# Binder substitutions against an immunoglobulin domain-containing protein from Oreochromis

Target, an immunoglobulin domain-containing protein from Oreochromis: MVNLTVTGGSVILQSPVLPVMEGDDVTLLCKTKTTPSNLPAAFYKDGSLIRKQPTGHMTIQHVSRSDEGLYKCDISGHGESPSSWITVTEKPTTTASPTTTALFTFTSLSTTTAPTPGCPP
Starting binder, an 81-residue minibinder: SNLNFGSKMSEAEFQLMFEGRAERYGTPEALAEHWRRNARIEAKDLESPEDRKELLKFKEKQLERMLKLWEERERLKALNQ

Modelled complex:
């Protein structure tokens, strides 16, 4: 029997990288790189335990602005994930406003970051 | 109860939490309104009155700490004008 003393299983929280629209469902998955998914996981929001899930994932149905925050998870014996921020944006209410939609597009196109070594401007 | 409020949150993580909320809500009054409203929503999901009380107490302490951080930022902004 091989004695595995390696702690190479980094804990990963898979969460949305883009802002989530209010009313959508969001699934968070807590896993390790070195073991199959479905390990029991604890999920935290803003430092408070919000759910322990034996399946390693949790779904937030019909997200609201109250669901935005700083999330992380842990798997016993494997450690904690890095923290991830989830942003929830508001839906247009009753009628679509063309002006509101246009403003959304403008704010997502910031490309003024410093160049990387392999990618000239 | 089996719930463990106030898991370790590093100082860096708390700062990130505060900065995200400050950016999102823009004023300390709006942040406090949001925070207290959310704390009540989260507490309603708990069946135990003892757990509800502990969650609300924990969340209020977090708010007090964030409002102090906001005050410090406002002082620094005033000095830098």
């Amino acid at each position: 029997m091989v004695n595995l003393t390696v702690t190479g299983g980094s804990v990963i929280l898979q969460s949305p990288v883009l802002p989530v629209m209010e009313g959508d469902d969001v699934t968070l998955l807590c896993k390790t790189k070195t073991t199959p998914s479905n390990l029991p996981a604890a999920f935290y929001k803003d430092g408070s335990l919000i759910r322990k899930q034996p399946t390693g994932h949790m779904t937030i149905q019909h997200v609201s602005r109250s669901d935005e925050g700083l999330y992380k998870c842990d798997i016993s014996g494997h450690g904690e994930s890095p923290s991830s921020w989830i942003t929830v944006t508001e839906k247009p209410t009753t009628t679509a406003s063309p002006t509101t939609t246009a403003l959304f597009t403008f704010t997502s196109l910031s490309t003024t970051t410093a160049p990387t070594p392999g990618c000239p401007p | 109860s089996n719930l463990n409020f106030g898991s370790k949150m590093s100082e860096a993580e708390f700062q990130l939490m505060f900065e995200g909320r400050a950016e999102r809500y823009g004023t300390p009054e709006a942040l406090a309104e949001h925070w207290r409203r959310n704390a009540r929503i989260e507490a309603k999901d708990l069946e135990s009155p003892e757990d509800r009380k502990e969650l609300l107490k924990f969340k209020e302490k977090q708010l007090e700490r964030m409002l102090k951080l906001w005050e410090e930022r406002e002082r620094l902004k005033a000095l830098n004008q």

Structures and binding effects here are all model predictions, not measurements, so experiments might tell a different story.

## The middle of helix 1

The first candidate was compared with the starting design, which served as the running best. It carried p.Leu16Ile, p.Met17Leu and p.Asn38Ala. On the binder, Leu16 only just reached target Trp85, Met17 lay against target Asp46, and Asn38 on helix 2 sat against target Ser66. In the model, this trio rendered the binder no more or less sticky toward the target, and the running best stayed put. Leu17 still covered Asp46 and also met target Leu70, while Ala38 kept its place on Ser66. Binder Arg24 lost some packing on target Glu68. The likely reason for the tie is that the helix 1 swaps exchanged one greasy side chain for another of similar size.

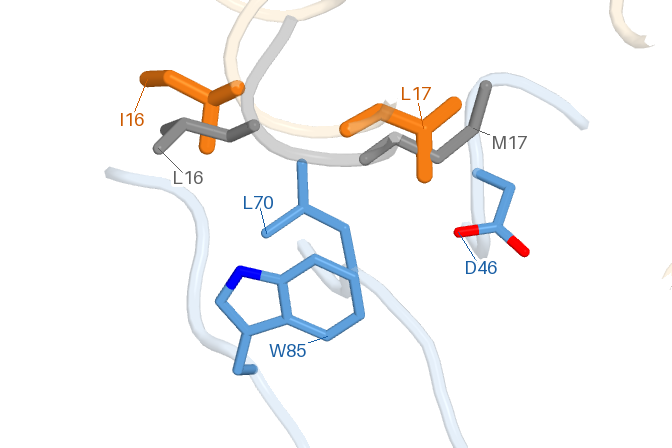
Close-up of p.Met17Leu and p.Leu16Ile near target Asp46, Leu70 and Trp85, with the old side chains in gray, the new ones in orange and the target's residues in blue. These views use one predicted model apiece and draw its polar contacts as dashes; a bond that most other predictions lack is treated as absent in the text.

The next candidate paired p.Met17Arg with p.Phe58Tyr. Met17 covered target Asp46, and Phe58, on helix 3, packed against target Gly47 and Ser48. For this binder, the pair was predicted to hinder binding badly, so the running best was kept. The model gave no placement reliable enough to read new contacts from. An arginine could in principle pair with Asp46, but it also puts a charge where an uncharged side chain had been, which may have cost more. The tyrosine came along too, so the blame can't be assigned.

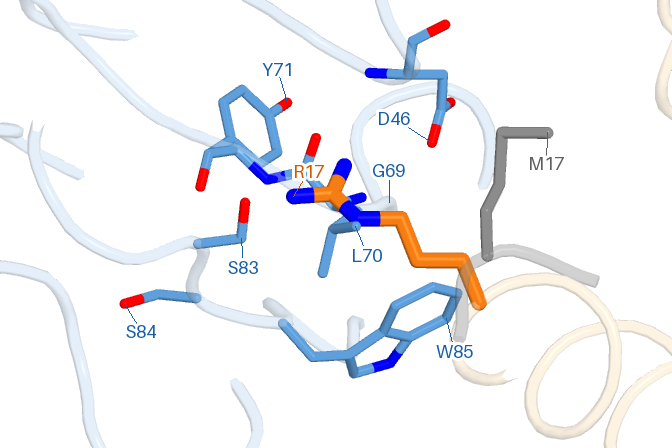
Close-up of p.Met17Arg, laid onto the earlier design's pose, with target Asp46, Leu70 and Trp85 among the residues drawn.

## The loop and the start of helix 1

Here the substitutions were p.Ser7Ala and p.Glu13Thr. Ser7, in the loop before helix 1, was only marginally in contact with target Gly47. Glu13 had a salt bridge with target Lys72 and a hydrogen bond to target Ser83. What the pair did, basically, was reduce predicted binding by a large margin, and the running best was unchanged. No trustworthy pose came out, so the new contacts are unknown. Threonine has no charge to offer Lys72, which may be part of the answer.

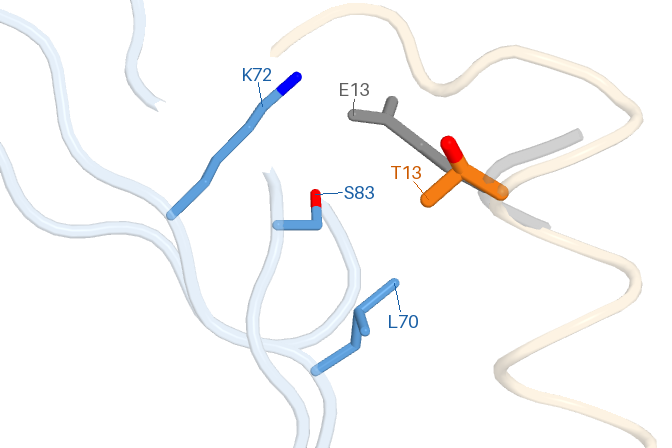
Close-up of p.Glu13Thr, laid onto the earlier design's pose, with target Leu70, Lys72 and Ser83.

## Helix 1 beside Glu68

This candidate combined p.Lys8Arg, p.Arg24Tyr and p.Tyr25Trp. The backbone of Lys8 hydrogen-bonded to target Lys72. Arg24 was busier: it had a salt bridge with target Glu68 and a hydrogen bond to the backbone of target Val88, despite sitting near the like-charged target Arg65. Tyr25 hydrogen-bonded to Glu68. In the model, the three together rendered the binder far less sticky toward the target, and the running best stood. Again there was no dependable pose. Tyrosine can't replace arginine's positive charge opposite Glu68, a plausible cause, though the other two changes can't be cleared.

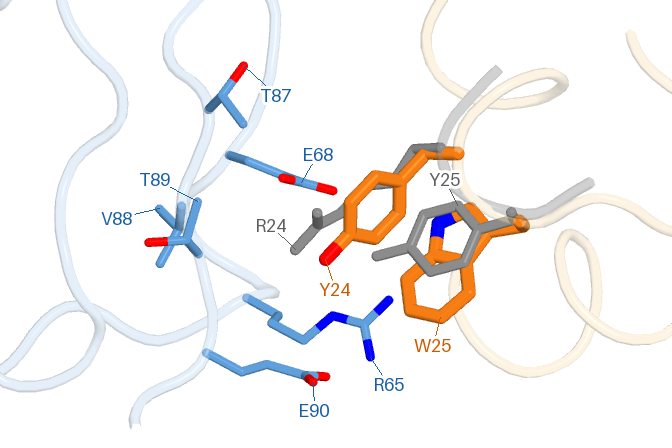
Close-up of p.Arg24Tyr and p.Tyr25Trp, laid onto the earlier design's pose, with target Arg65, Glu68 and Val88 among the residues drawn.

## Helix 3 beside Ser48

Next came p.Phe58Glu with p.Lys59Ser. Phe58 packed on target Gly47 and Ser48, while Lys59 was at the edge of contact with target Asp46 and Ser48. For this binder, the pair was predicted to hinder binding, and the running best remained. The model settled on no pose worth interpreting. The two substitutions added a negative charge and removed a positive one close to the acidic Asp46, which probably didn't help.

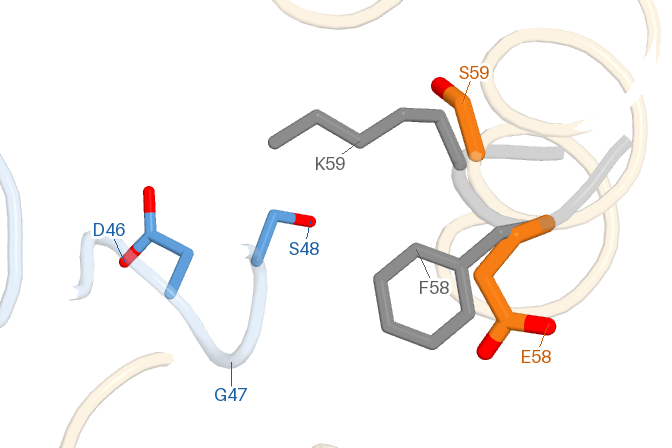
Close-up of p.Phe58Glu and p.Lys59Ser, laid onto the earlier design's pose, with target Asp46, Gly47 and Ser48.

## Glu13 and Lys72 again

The following candidate had p.Ser7Gly and p.Glu13Gln. The old contacts were the same as before: Ser7 grazing target Gly47, and Glu13 bound to target Lys72 and Ser83. What these two did, basically, was cut predicted binding sharply, leaving the running best in place. There was no reliable pose here either. Glutamine is close to glutamate in size but neutral, so the lost charge opposite Lys72 is a reasonable suspect, with glycine's extra flexibility in the loop as another.

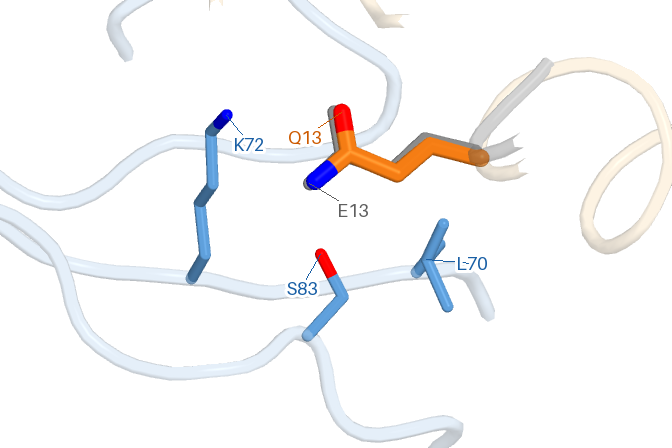
Close-up of p.Glu13Gln, laid onto the earlier design's pose, with target Leu70, Lys72 and Ser83.

Then p.Lys8Ile, p.Leu16Glu and p.Leu55Met were tried together. Lys8 used its backbone to hydrogen-bond target Lys72, Leu16 was just within reach of target Trp85, and Leu55 on helix 3 was just within reach of target Ser48. In the model, the set rendered the binder no more or less sticky toward the target, so the running best didn't move. Ile8 kept the bond to Lys72, as might be expected when the backbone makes it. Glu16 lay against target Leu70, Met55 stayed marginal, and binder Met17 picked up packing on Trp85.

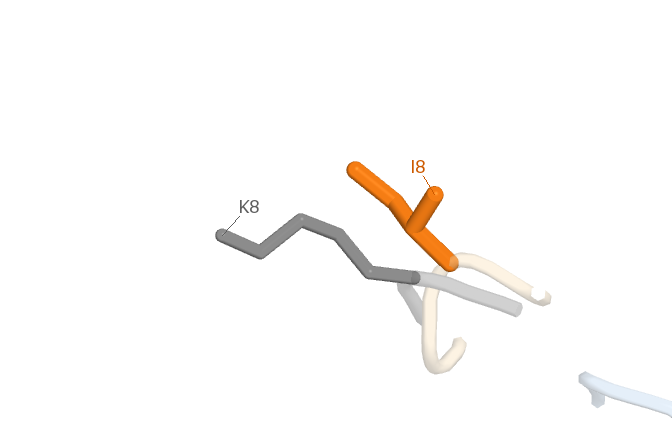
Close-up of p.Lys8Ile, with the old binder laid onto the new pose and no target residue close enough to be drawn.

## Helix 1 against Trp85

This candidate joined p.Gly20Asn to p.Trp35Phe. Gly20 had only a faint contact with target Trp85, while Trp35 on helix 2 packed on target Asp46. For this binder, the pair was predicted to help binding, and it became the running best. Asn20 packed on Trp85 and hydrogen-bonded to it, whereas Phe35 had no steady contact with the target. The likely gain is at position 20, where glycine had no side chain to offer, but the two changes weren't separated.

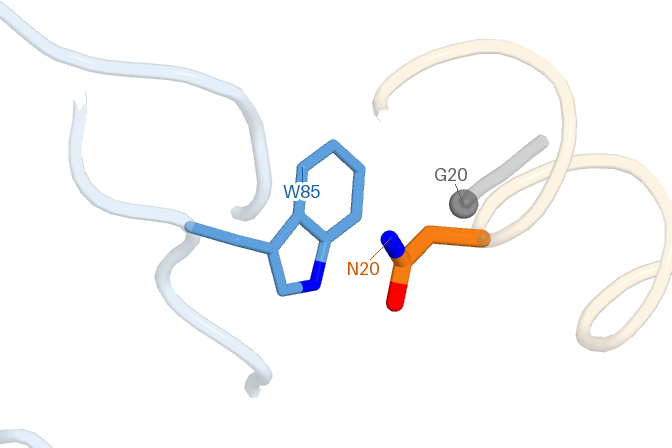
Close-up of p.Gly20Asn beside target Trp85.

On that new background came p.Arg21Tyr and p.Leu76Glu. Arg21 had a salt bridge with target Asp46, a hydrogen bond to the backbone of target Glu68, and packing on Trp85. Leu76, on helix 3, had no steady contact. What the pair did, basically, was boost predicted binding, and it became the running best in turn. Tyr21 hydrogen-bonded to Asp46 and packed on both Asp46 and Trp85. An aromatic ring that can also hydrogen-bond seems to suit this spot, even at the cost of the salt bridge. Glu76 still touched nothing steadily, and binder Glu13 gained packing on Lys72.

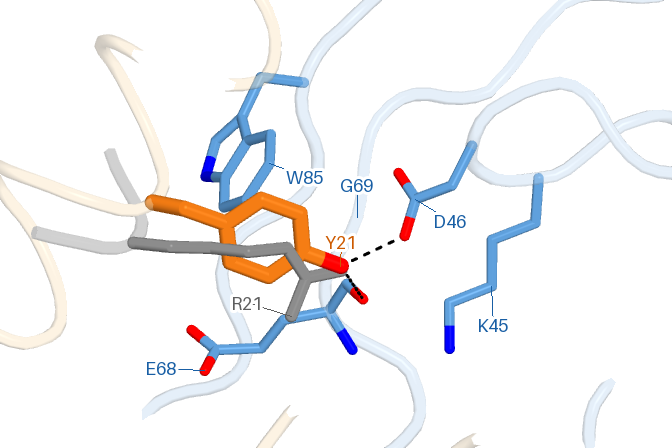
Close-up of p.Arg21Tyr with target Asp46, Glu68 and Trp85 among the residues drawn.

## From helix 3 back to the loop

The next set was p.Asn4Phe, p.Leu16Asp and p.Lys59Tyr. Asn4 had no steady contact, Leu16 now packed on target Leu70, and Lys59 hydrogen-bonded to target Ser48. In the model, the set rendered the binder less sticky toward the target, and the running best was retained. Phe4 only skimmed target Gly47, Ser48 and Leu49. Asp16 had a weaker hold on Leu70, and Tyr59 lost the Ser48 bond for a slight touch on target Lys45. Those two weakened contacts fit the drop, though neither was tested alone.

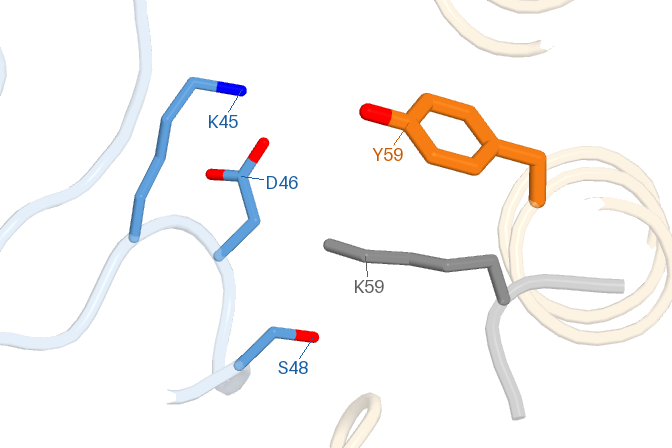
Close-up of p.Lys59Tyr with target Lys45, Asp46 and Ser48.

Another candidate carried p.Lys8Pro and p.Asn20Gly. Lys8 was by then only lightly in touch with target Lys72, and Asn20 packed on target Trp85. For this binder, the pair was predicted to hinder binding, so the running best held. Pro8 was as marginal as Lys8 had been, and Gly20 fell back to a faint touch on Trp85. Binder Ser7 gained hydrogen bonds to Lys72 and target Glu80, evidently not enough to compensate. Losing the asparagine side chain is the likelier cause, but proline also stiffens a loop.

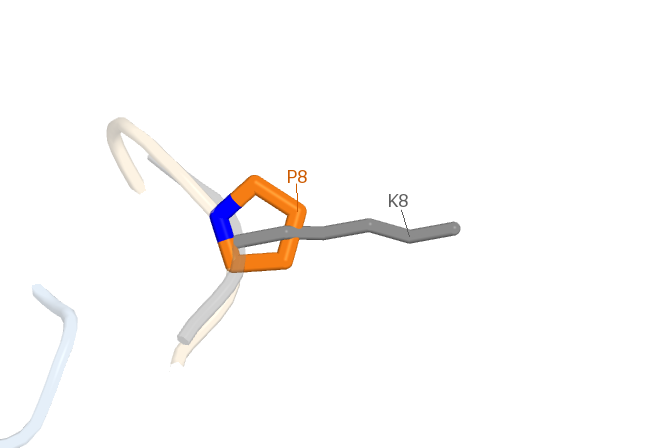
Close-up of p.Lys8Pro, with no target residue close enough to be drawn.

Next, p.Ser7Asp was combined with p.Glu13Ala. Ser7 grazed target Gly47, and Glu13 packed on target Lys72 and Ser83, with a salt bridge to the first and a hydrogen bond to the second. What the pair did, basically, was leave predicted binding as it was, and the running best stayed. Asp7 had no steady contact, and Ala13 merely brushed target Leu70 and Ser83. The contacts don't explain the tie. It does weaken the idea that losing the Lys72 salt bridge alone sank the earlier Glu13 candidates, although the background and the residue at position 7 also differed.

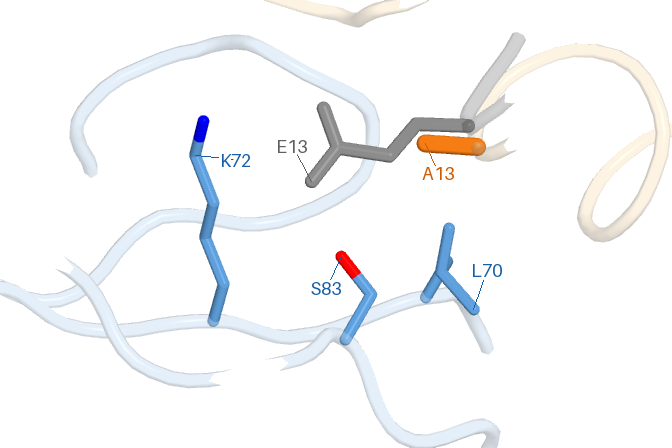
Close-up of p.Glu13Ala with target Leu70, Lys72 and Ser83.

## The loop at Gly47 and helix 3 at Ser48

This one had p.Ser7Leu, p.Lys59Arg and p.Gln62Pro. Ser7 grazed target Gly47, Lys59 hydrogen-bonded to target Ser48, and the side chain of Gln62 hydrogen-bonded to the backbone of target Asp46. In the model, the trio rendered the binder stickier toward the target and became the running best. Leu7 packed on Gly47, Arg59 kept the Ser48 bond, and Pro62 had no steady contact. Binder Lys8 formed a backbone-to-backbone hydrogen bond with Gly47, and binder His34 packed on target Arg65, while binder Glu42 lost its salt bridge with target Lys45. The bulkier, greasy Leu7 may have helped settle the loop, but no single change can claim the gain.

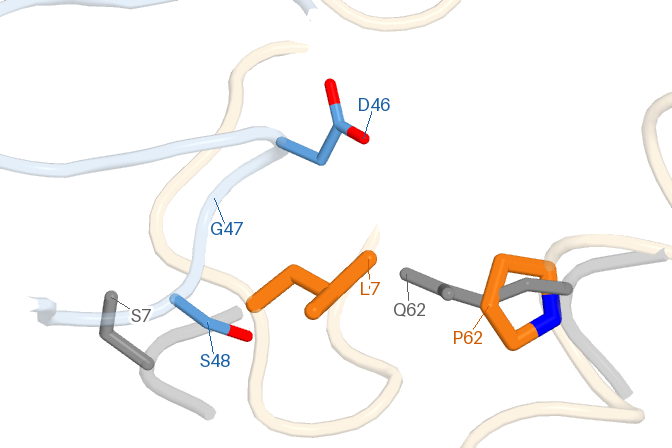
Close-up of p.Ser7Leu and p.Gln62Pro, with the old binder laid onto the new pose, near target Asp46, Gly47 and Ser48.

The next candidate put serine back with p.Leu7Ser and added p.Glu42Gln. Leu7 packed on target Gly47, and Glu42 had no steady contact. For this binder, the pair was predicted to hinder binding, and the running best was kept. Ser7 packed on target Tyr44 and hydrogen-bonded to Gly47 and Glu80, and binder Asn38 gained a bond to the backbone of Ser66. Meanwhile, binder Lys8 lost its packing on Tyr44, its backbone bond to Gly47 and its salt bridge with Glu80. The serine seems to have taken over Lys8's partners rather than adding to them.

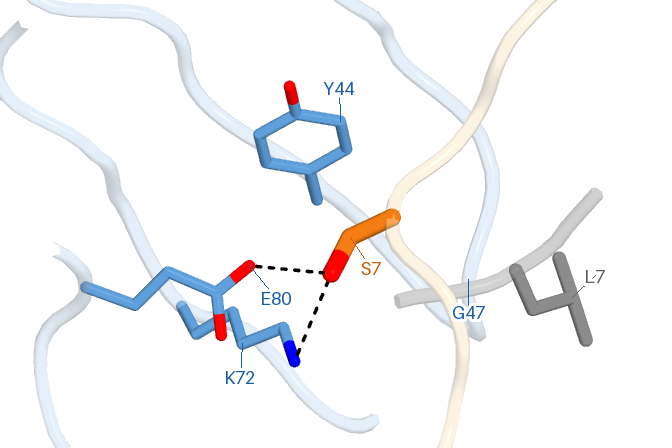
Close-up of p.Leu7Ser, with the old binder laid onto the new pose, near target Tyr44, Gly47, Lys72 and Glu80.

## Trp85 and Ser48 revisited

Here p.Asn20Gly met p.Arg59Lys. Asn20 packed on target Trp85, and Arg59 hydrogen-bonded to target Ser48. What the pair did, basically, was reduce predicted binding, so the running best stood. Gly20 and Lys59 were both left with marginal contact to those same residues. Both losses fit the result, and the pair doesn't say which mattered more.

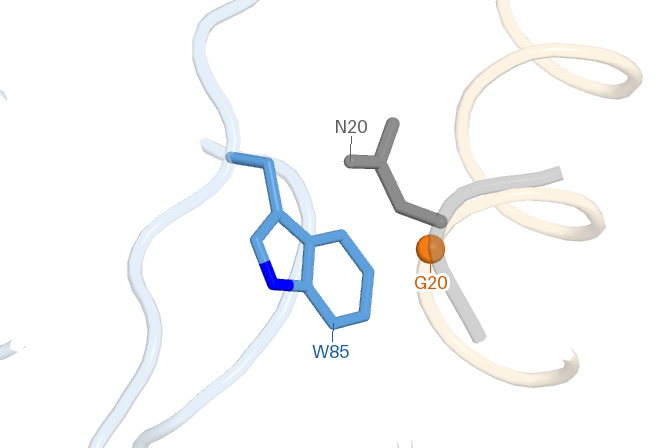
Close-up of p.Asn20Gly beside target Trp85.

A further candidate paired p.Glu42Gln with p.Arg59Lys. Glu42 had no steady contact, and Arg59 held its hydrogen bond to target Ser48. In the model, the pair rendered the binder less sticky toward the target, and the running best was unchanged. Gln42 still touched nothing steadily, and Lys59 lost its contact. The missing Ser48 bond is the visible difference, though a neutral residue at 42 may also have contributed.

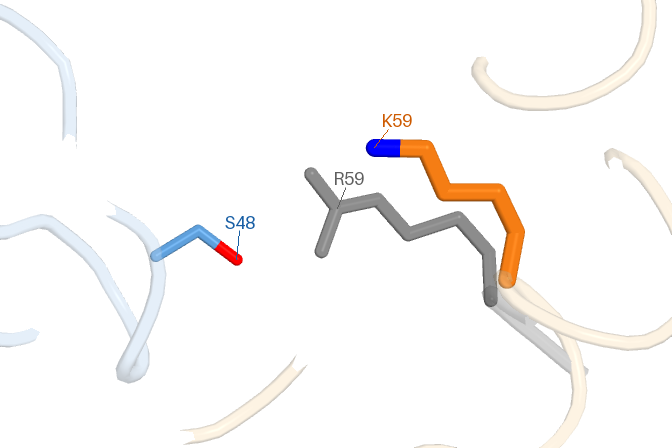
Close-up of p.Arg59Lys beside target Ser48.

## The overall best and what this target wants

The overall best was the candidate with p.Ser7Leu, p.Lys59Arg and p.Gln62Pro, built on p.Gly20Asn, p.Trp35Phe, p.Arg21Tyr and p.Leu76Glu. It was predicted to bind far better than the starting design.

Overall best binder: SNLNFGLKMSEAEFQLMFENYAERYGTPEALAEHFRRNARIEAKDLESPEDRKELLKFREKPLERMLKLWEEREREKALNQ

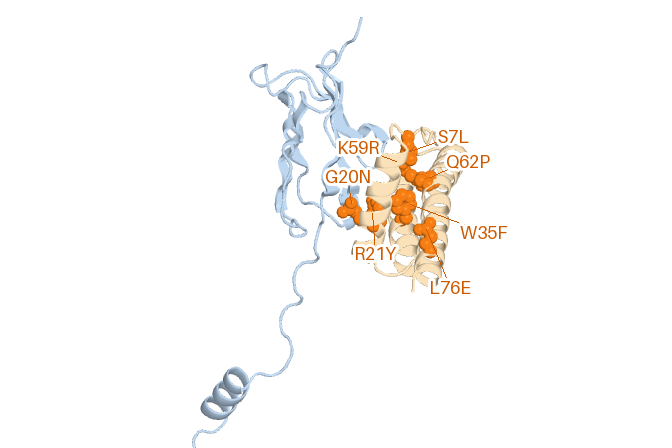
The whole final complex, with the target in pale blue, the binder in pale orange and the side chains that differ from the start as orange spheres.

The predictions favored a helix 1 that covers target Trp85, Asp46 and Leu70. Position 20 wanted a side chain that can pack on Trp85: asparagine arrived with a gain, and both returns to glycine came with losses, always in company. Position 21 did well with tyrosine. Position 17 tolerated leucine for methionine, while the arginine candidate fell badly. Position 16 was more forgiving, since isoleucine and even glutamate sat in neutral sets, but the shorter aspartate came with a loss.

Arg24 is worth keeping for its salt bridge with target Glu68, though its one replacement was tested alongside others. Glu13 is less settled: threonine and glutamine came with large losses, alanine with none. In the loop, leucine at 7 looked better than serine, with Lys8 free to reach Gly47 and Glu80. On helix 3, the predictions favored an aromatic residue at 58 and arginine at 59, near Ser48.

What to avoid, with the same caution about combined changes, is a bare glycine facing Trp85, acid at position 58 near Asp46, and the loss of positive charge opposite Glu68.